Biochemist: What are we starting from?

The target is Ogt from Burkholderiaceae: MRQSSVDIKPQGFNAIVKAPFGAVGIRLNPARTHIQEFIYLPADTQAQKPDCELAARASEQVKAFISNPNFKFDLPLLEQGTEFQNKVWRVIASLENGQTLTYKQVGQLIACGAPRAVGGACGANPYPLIVPCHRVVATNGIGGFAHNDGGFYVGVKRWLLAQEGIVYD

The starting binder is a nanobody: QVQLQESGGGLVQAGGSLRLSCAASGSDFLVYRMGWYRQAPGKLRELVAAIDLMGRTEYADSVKGRFTISRDNAKNTVYLQMNSLKAEDTAVYYCNARVIEFLSFYEYWGQGTQVTVSS

Folding the sequences together gives this model.
């Protein structure tokens, strides 16, 4: 098997959608049949036109959700994650516009007493927006986001929650 | 696949009580909202009561104060306690469940259970 010895980089995006908080990268599986992940990207990221019909459909739905948090995604998602991660993601996916849960509450709903493990699963979420992990907060405040306790990602979380009428100062 | 099993319907005199139950069964699913709808002959199916994963409830105006919905998340079961029953409560009652199976959203309906309130 031939291999580059210098680097291994993730596949590029099939679309990049601009948003008020930055951008959303859309990555499909190699066969372009399923969404593999959405990725939050910084504000200086240039938009990228979708390169296929599924990427175009995903781009339009991302725009729709950003404009209206009641929008319901309808996209084929690549099956991935551990059994534990999927338990957490299913609870998060059930949250609607304006609803939040704490990491402890998510754990309680899946009979897990380890909020740190729940936080790890939230950070591993490959489908932000679709699985609205911004709606999971700490007991005493907004909490972290995407394994960060401040900066860009917490800024995205703050923006998304504010769009839903939930303001953290 | 998720399957819904309803029970608890039947014939009851006006002013009486009944308790309906509905259990969801299957593998690798989460029921994030369950409830009861009813349909009387010649009428449209209408929401009676619903409860979400966090225990928040919704009731039709016609049943507020008389009906109470509750849930047991461990059993994936919802209960409808129906008190002070009236003739106009006579209908087929359908369990409804909104479910997530591998991050896809599905809606399931029970086969219905008859509630008949006699004078």
């Amino acid at each position: 098997m031939r291999q580059s010895s210098v680097d291994i980089k993730p596949q590029g995006f099939n679309a990049i959608v601009k948003a008020p908080f930055g951008a959303v990268g859309i990555r499909l599986n190699p066969a372009r049949t399923h969404i593999q992940e959405f990725i939050y990207l910084p504000a200086d990221t240039q938009a990228q036109k979708p390169d296929c019909e599924l990427a175009a459909r995903a781009s339009e739905q991302v725009k729709a959700f950003i404009s209206n948090p009641n929008f319901k995604f309808d996209l084929p998602l690549l099956e991935q994650g551990t059994e534990f991660q999927n338990k957490v993601w299913r609870v998060i996916a059930s949250l609607e516009n304006g609803q939040t849960l704490t990491y402890k509450q998510v754990g309680q709903l899946i009979a897990c007493g380890a909020p740190r493990a729940v936080g790890g699963a939230c950070g591993a979420n490959p489908y932000p927006l679709i699985v609205p992990c911004h709606r999971v907060v700490a007991t005493n405040g907004i909490g972290g986001f995407a394994h960060n306790d401040g900066g860009f990602y917490v800024g995205v979380k703050r923006w998304l929650l504010a769009q839903e009428g939930i303001v953290y100062d | 696949q998720v399957q819904l099993q309803e029970s608890g319907g039947g014939l009851v005199q006006a002013g009486g009580s009944l308790r309906l139950s509905c259990a969801a069964s299957g593998s690798d699913f989460l029921v994030y909202r369950m409830g009861w709808y009813r349909q009387a002959p010649g009428k449209l199916r209408e929401l009676v009561a619903a409860i979400d994963l966090m225990g928040r409830t919704e009731y039709a105006d016609s049943v507020k104060g008389r009906f109470t919905i509750s849930r047991d998340n461990a059993k994936n079961t919802v209960y409808l306690q129906m008190n002070s029953l009236k003739a106009e409560d006579t209908a087929v009652y359908y369990c409804n469940a909104r479910v997530i199976e591998f991050l896809s959203f599905y809606e399931y309906w029970g086969q219905g259970t008859q509630v008949t309130v006699s004078s």

Structural biologist: Structures and outcomes alike are computed, and no measurement confirms which way binding moves. Numbering is sequential along each chain, without an antibody scheme.

The nanobody sits across the target helix bearing Trp89 to Ser94. From CDR1, Leu30 rests on target Arg90 and Val91, and Tyr32 on Ser94. From CDR2, Leu53, Met54 and Arg56 meet target Leu109, Leu101 and Gln99, respectively. In CDR3, Ile100 and Phe105 lie on the helix, Phe102 covers target Leu77 to Glu79, and Leu103 nestles among target Leu77, Trp89, Tyr127 and Val131. Each variant is compared with the reference, the best design so far.

Biochemist: What comes of the mutations Y32F, I100V, S104R and F105Q?

Structural biologist: This variant ranks better and becomes the reference. Ser104 had no steady partner, whereas Arg104 forms a salt bridge with target Asp74. Where Phe105 lay against target Ala93, glutamine hydrogen-bonds to Lys72 and the backbone of Ala93 and Ser94. Binder Phe32 and Val100 keep their predecessors' contacts, while Arg56 leaves target Gln99 and Phe102 leaves Leu78. The new polar pairings plausibly explain the gain, though no mutation is isolated.

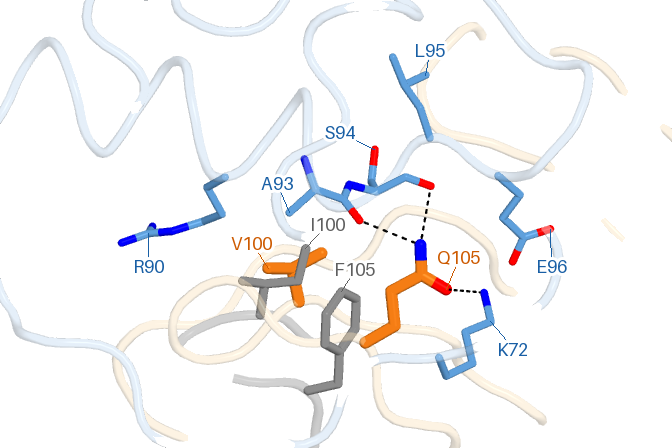
I100V and F105Q near target Lys72, Arg90, Ala93 and Ser94, with old side chains gray, new ones orange and target residues blue. The close-ups each come from a single predicted structure, whose polar contacts are dashed; the text goes by what most predictions agree on, which may be fewer bonds.

Biochemist: How about L30W with Q105D?

Structural biologist: It ranks far worse. The binder adopts a different pose, with Trp30 on target Lys87, Val91 and Ile110, having left Arg90. Asp105 finds no lasting partner. Unlike glutamine, a charged aspartate cannot donate hydrogen bonds to backbone carbonyls, which may add to any trouble from the bulky tryptophan.

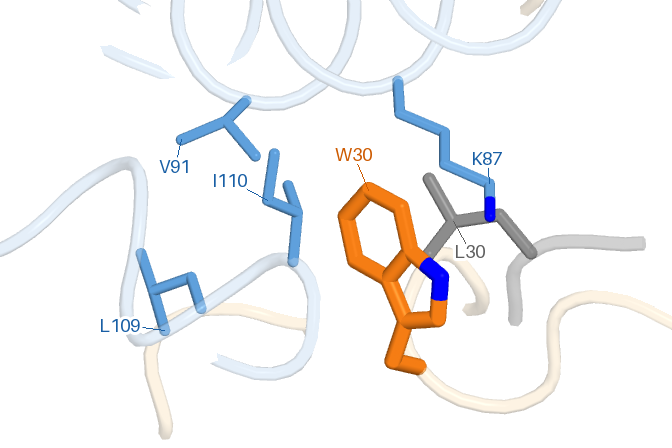
L30W near target Lys87, Val91 and Ile110, with the reference overlaid on the variant's pose.

Biochemist: And L30Q, F32T, M54Y and F102V?

Structural biologist: Far worse than the reference. No reliable pose emerges, so there are no new contacts to read. In the reference, these positions lay hydrophobic side chains on the target's central helix, its Leu101, Gln105 and Leu109 patch, and its Glu79. Changing them all may disturb too much packing.

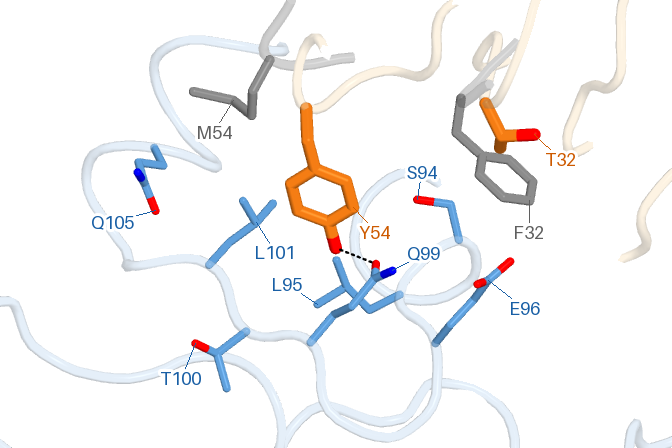
M54Y and F32T with target Ser94, Glu96, Leu101 and Gln105.

Biochemist: What do L103W and Q105Y do?

Structural biologist: They rank far worse, leaving the binder's placement uncertain. Tryptophan may be too large for the space Leu103 fills beside target Trp89 and Val131, and tyrosine may be unable to reproduce the glutamine's hydrogen bonds.

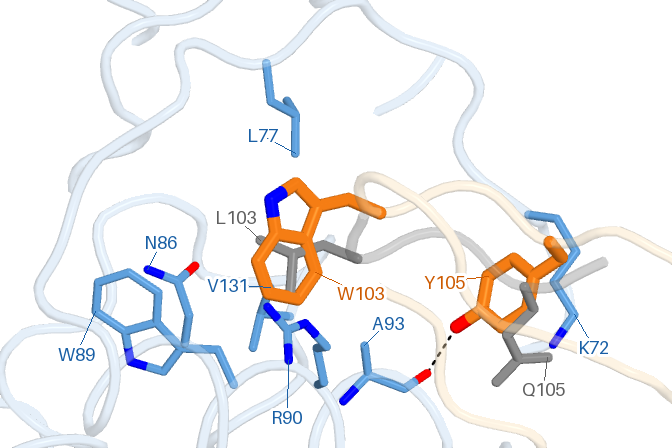
L103W and Q105Y with target Lys72, Trp89, Ala93 and Val131.

Biochemist: Where does V100L with F102S land?

Structural biologist: It ranks far below the reference. Leu100 touches target Arg90, Ala93 and Ser94 just as valine does. Ser102 gives up the ring's packing on target Glu79, and a backbone hydrogen bond to Arg90 appears. Losing the ring is a reasonable suspect, but leucine could also fit less comfortably.

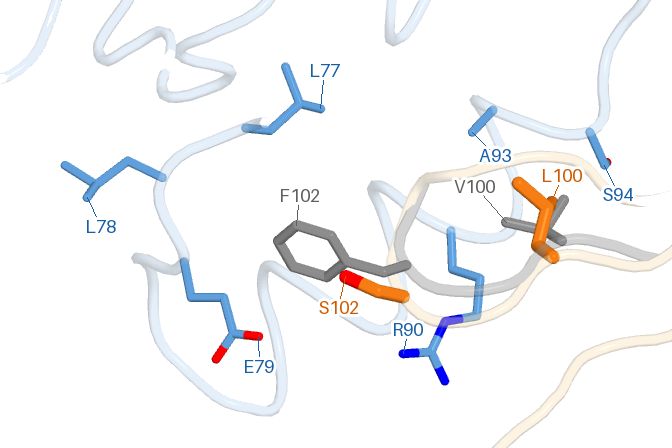
V100L and F102S with target Glu79, Arg90, Ala93 and Ser94.

Biochemist: What about L53M and L103M?

Structural biologist: The ranking is about the same, so the reference stays. Met53 takes over leucine's contact with target Leu109. Met103 keeps target Leu77, Trp89 and Val131, and trades Tyr127 for Asn86 and Arg90. Both sites seem to accept a flexible hydrophobic side chain of similar size.

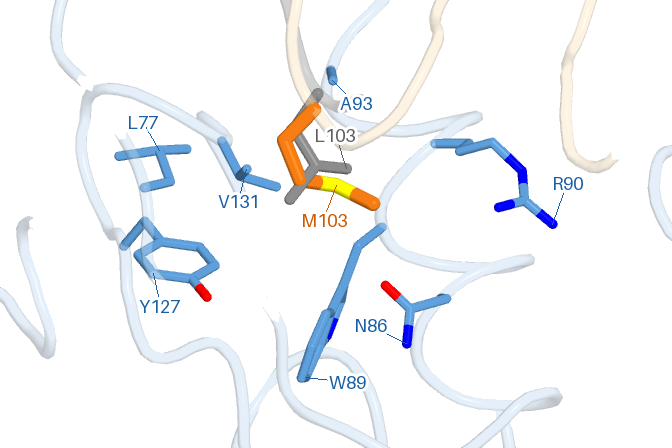
L103M among target Leu77, Trp89, Arg90, Tyr127 and Val131.

Biochemist: Suppose we take F32Y, L53Y, M54Y and F102V.

Structural biologist: That ranks far worse, and the model cannot place it with confidence. Neighboring tyrosines might crowd target Leu101 and Leu109, where leucine and methionine sat, while valine might fall short of Glu79. M54Y and F102V also appeared together earlier, so their effects remain entangled.

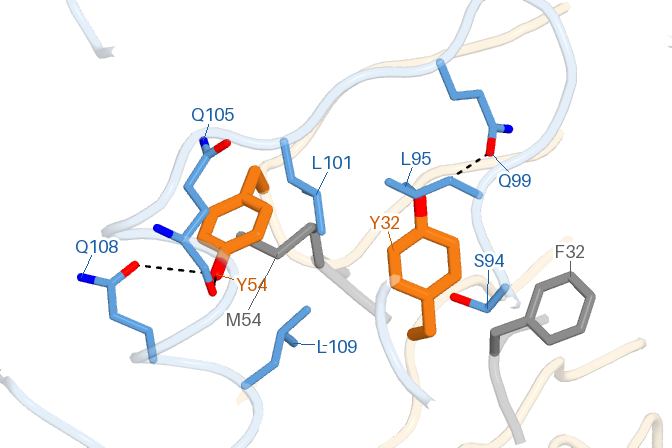
M54Y and F32Y with target Ser94, Leu101, Gln105 and Leu109.

Biochemist: How do F32N, L53A, V100D and F102L fare?

Structural biologist: Far worse, with no dependable pose. Asparagine removes the ring on target Ser94, alanine shortens the reach toward Leu109, and leucine replaces the ring on Glu79. Aspartate puts a charge where valine packed against the target helix, which could be costly to bury even near Arg90.

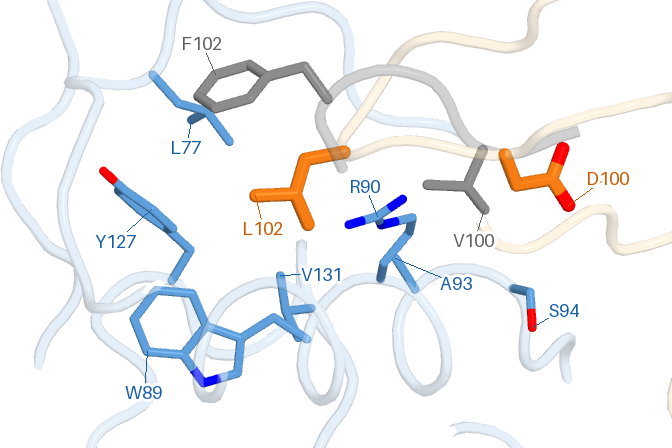
F102L and V100D with target Leu77, Arg90, Ala93 and Ser94.

Biochemist: What happens with L30I, F32Y, F102Y and Q105L?

Structural biologist: The set ranks far worse. Ile30 and Tyr102 keep their predecessors' partners, and Tyr32 adds target Glu96 to Ser94. The clearest loss is at binder position 105, where leucine leans on target Lys72 but its side chain cannot form hydrogen bonds.

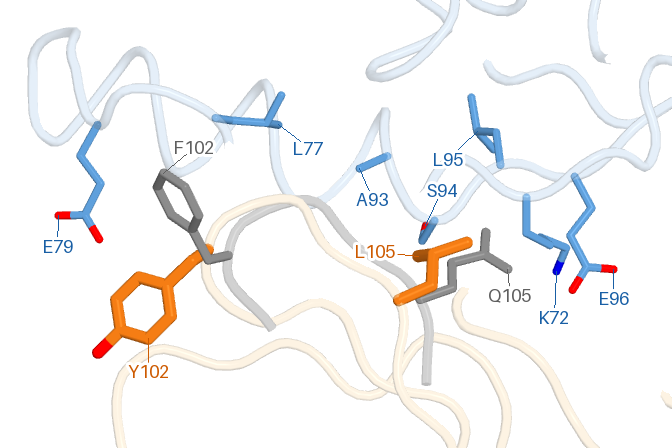
F102Y and Q105L with target Lys72, Glu79, Ala93 and Ser94.

Biochemist: And F32Y with Q105L alone?

Structural biologist: This pair ranks worse. Tyr32 still rests on target Ser94, but Leu105 only grazes Lys72 and Ala93, and binder Val100 loses Ala93. The missing hydrogen bonds are the likeliest cause. The previous variant's larger drop suggests that L30I, F102Y or both cost something further, which their contacts don't explain.

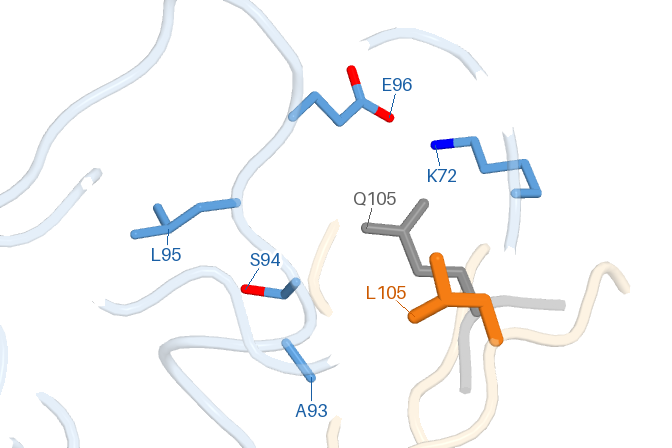
Q105L beside target Lys72, Ala93 and Ser94.

Biochemist: What is the result of F102I and L103N?

Structural biologist: It ranks far worse and yields no trustworthy pose. Asparagine brings a polar amide to leucine's largely hydrophobic site by target Trp89 and Val131, probably a poor match. Isoleucine also removes the ring from target Glu79, so the blame cannot be divided.

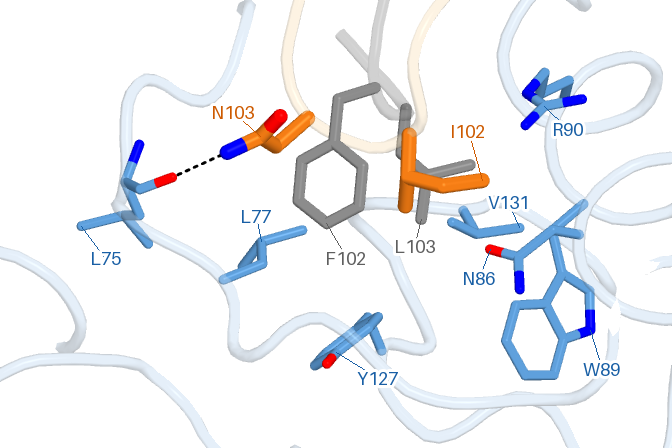
L103N and F102I with target Leu77, Trp89, Tyr127 and Val131.

Biochemist: How does L30W do alongside L103S?

Structural biologist: Far worse, and where it docks is unclear. Serine seems too small and polar to replace Leu103 against target Trp89, while tryptophan may sit poorly in Leu30's place on Arg90 and Val91.

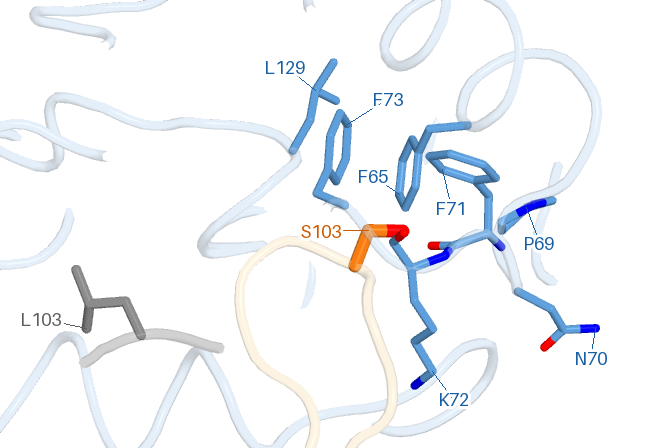
L103S with target Phe71, Lys72, Phe73 and Leu129, the variant overlaid on the reference pose.

Biochemist: And L30W paired with R104N?

Structural biologist: This ranks far worse too. Asn104 loses the salt bridge to target Asp74 and merely brushes Glu79. The pose shifts, with Trp30 leaving target Arg90 for Lys87, Leu109 and Ile110 while keeping Val91. Binder Leu53 gains target Val91, and Arg56 hydrogen-bonds to Gln99 and the Ser94 backbone. However, binder Phe32, Val100 and Leu103 lose target Ser94, Arg90 and Trp89, respectively. No Trp30 variant clearly holds the reference pose, suggesting that its bulk displaces the binder.

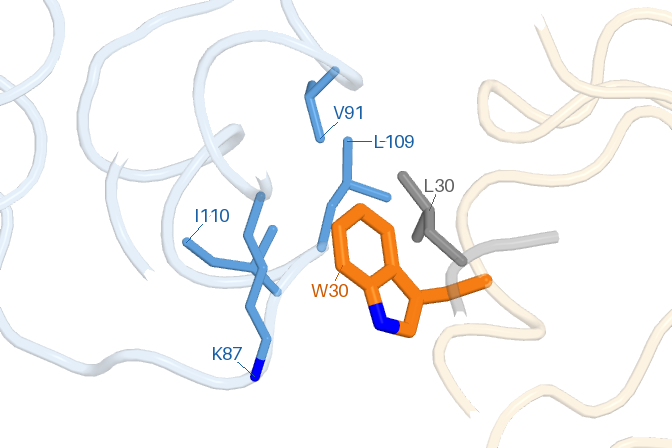
L30W near target Lys87, Val91, Leu109 and Ile110, with the reference overlaid on the variant's pose.

Biochemist: What about D28N and Q105R?

Structural biologist: They rank about level with the reference, which stays. Asp28 had no steady contact, and Asn28 only skims target Arg90. Arg105 hydrogen-bonds to the backbone of target Ala93 and Leu95 and packs against Glu96, but it loses glutamine's bond to Lys72 and brings positive charge near both Lys72 and Arg135. Backbone bonding and repulsion may roughly cancel.

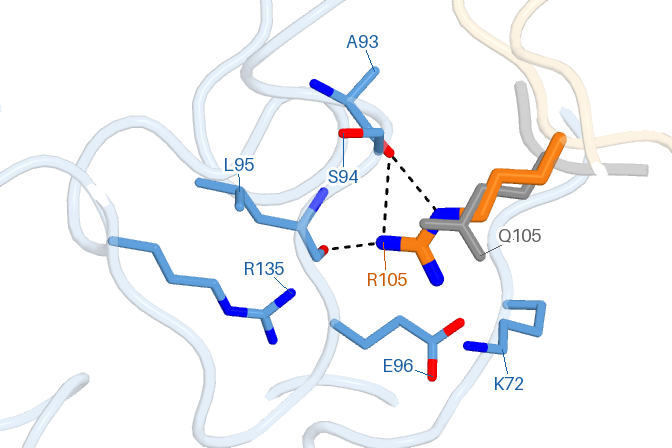
Q105R with target Lys72, Ala93, Leu95, Glu96 and Arg135.

Biochemist: How do M54Q and R98K turn out?

Structural biologist: This variant ranks better and becomes the reference. Gln54 keeps target Leu101 but drops methionine's contacts with target Gln105 and Leu109. In CDR3, Lys98 has no steady partner, where arginine formed a salt bridge with target Glu96. The contacts don't explain the gain, and neither mutation can be credited alone.

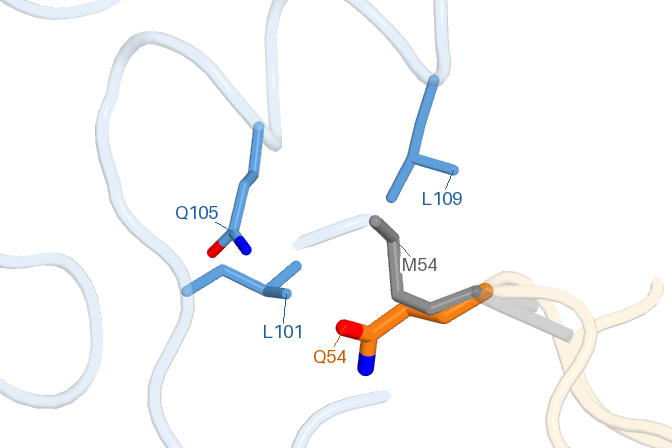
M54Q beside target Leu101, Gln105 and Leu109.

Biochemist: Which design is best overall?

Structural biologist: That last one, carrying Y32F, M54Q, R98K, I100V, S104R and F105Q. It ranks far better than the start, and its interface is predicted with confidence.

Its sequence is: QVQLQESGGGLVQAGGSLRLSCAASGSDFLVFRMGWYRQAPGKLRELVAAIDLQGRTEYADSVKGRFTISRDNAKNTVYLQMNSLKAEDTAVYYCNAKVVEFLRQYEYWGQGTQVTVSS

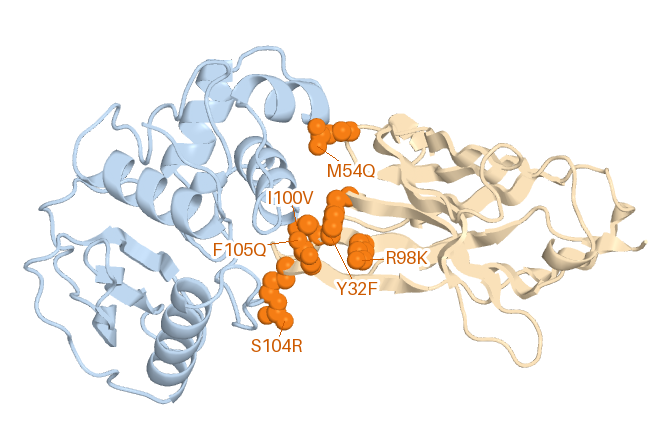
The whole final complex, target pale blue and binder pale orange, with side chains that differ from the start as orange spheres.

Biochemist: So what does this target want from a binder?

Structural biologist: The predictions favor hydrophobic packing along its central helix with polar bonds alongside, though mutations always came in groups, so each preference is an inference. On the binder, that means Leu30 on target Arg90 and Val91, Phe32 on Ser94, and a compact Val100 against Arg90, Ala93 and Ser94. Position 103 suits leucine or methionine by target Trp89 and Val131, as does position 53 by Leu109. Glutamine fits position 54, by target Leu101.

For the polar bonds, they favor Arg104 opposite target Asp74, and a hydrogen-bond donor at binder position 105, with glutamine reaching both target Lys72 and the backbone of Ala93 and Ser94. Phe102 is worth keeping: although it is not a steady contact in the final model, every variant replacing it ranks far worse.

The predictions argue against tryptophan at binder position 30, tyrosines at 53 and 54, aspartate at 100, bulky or small polar residues at 103, and leucine, tyrosine or aspartate at 105.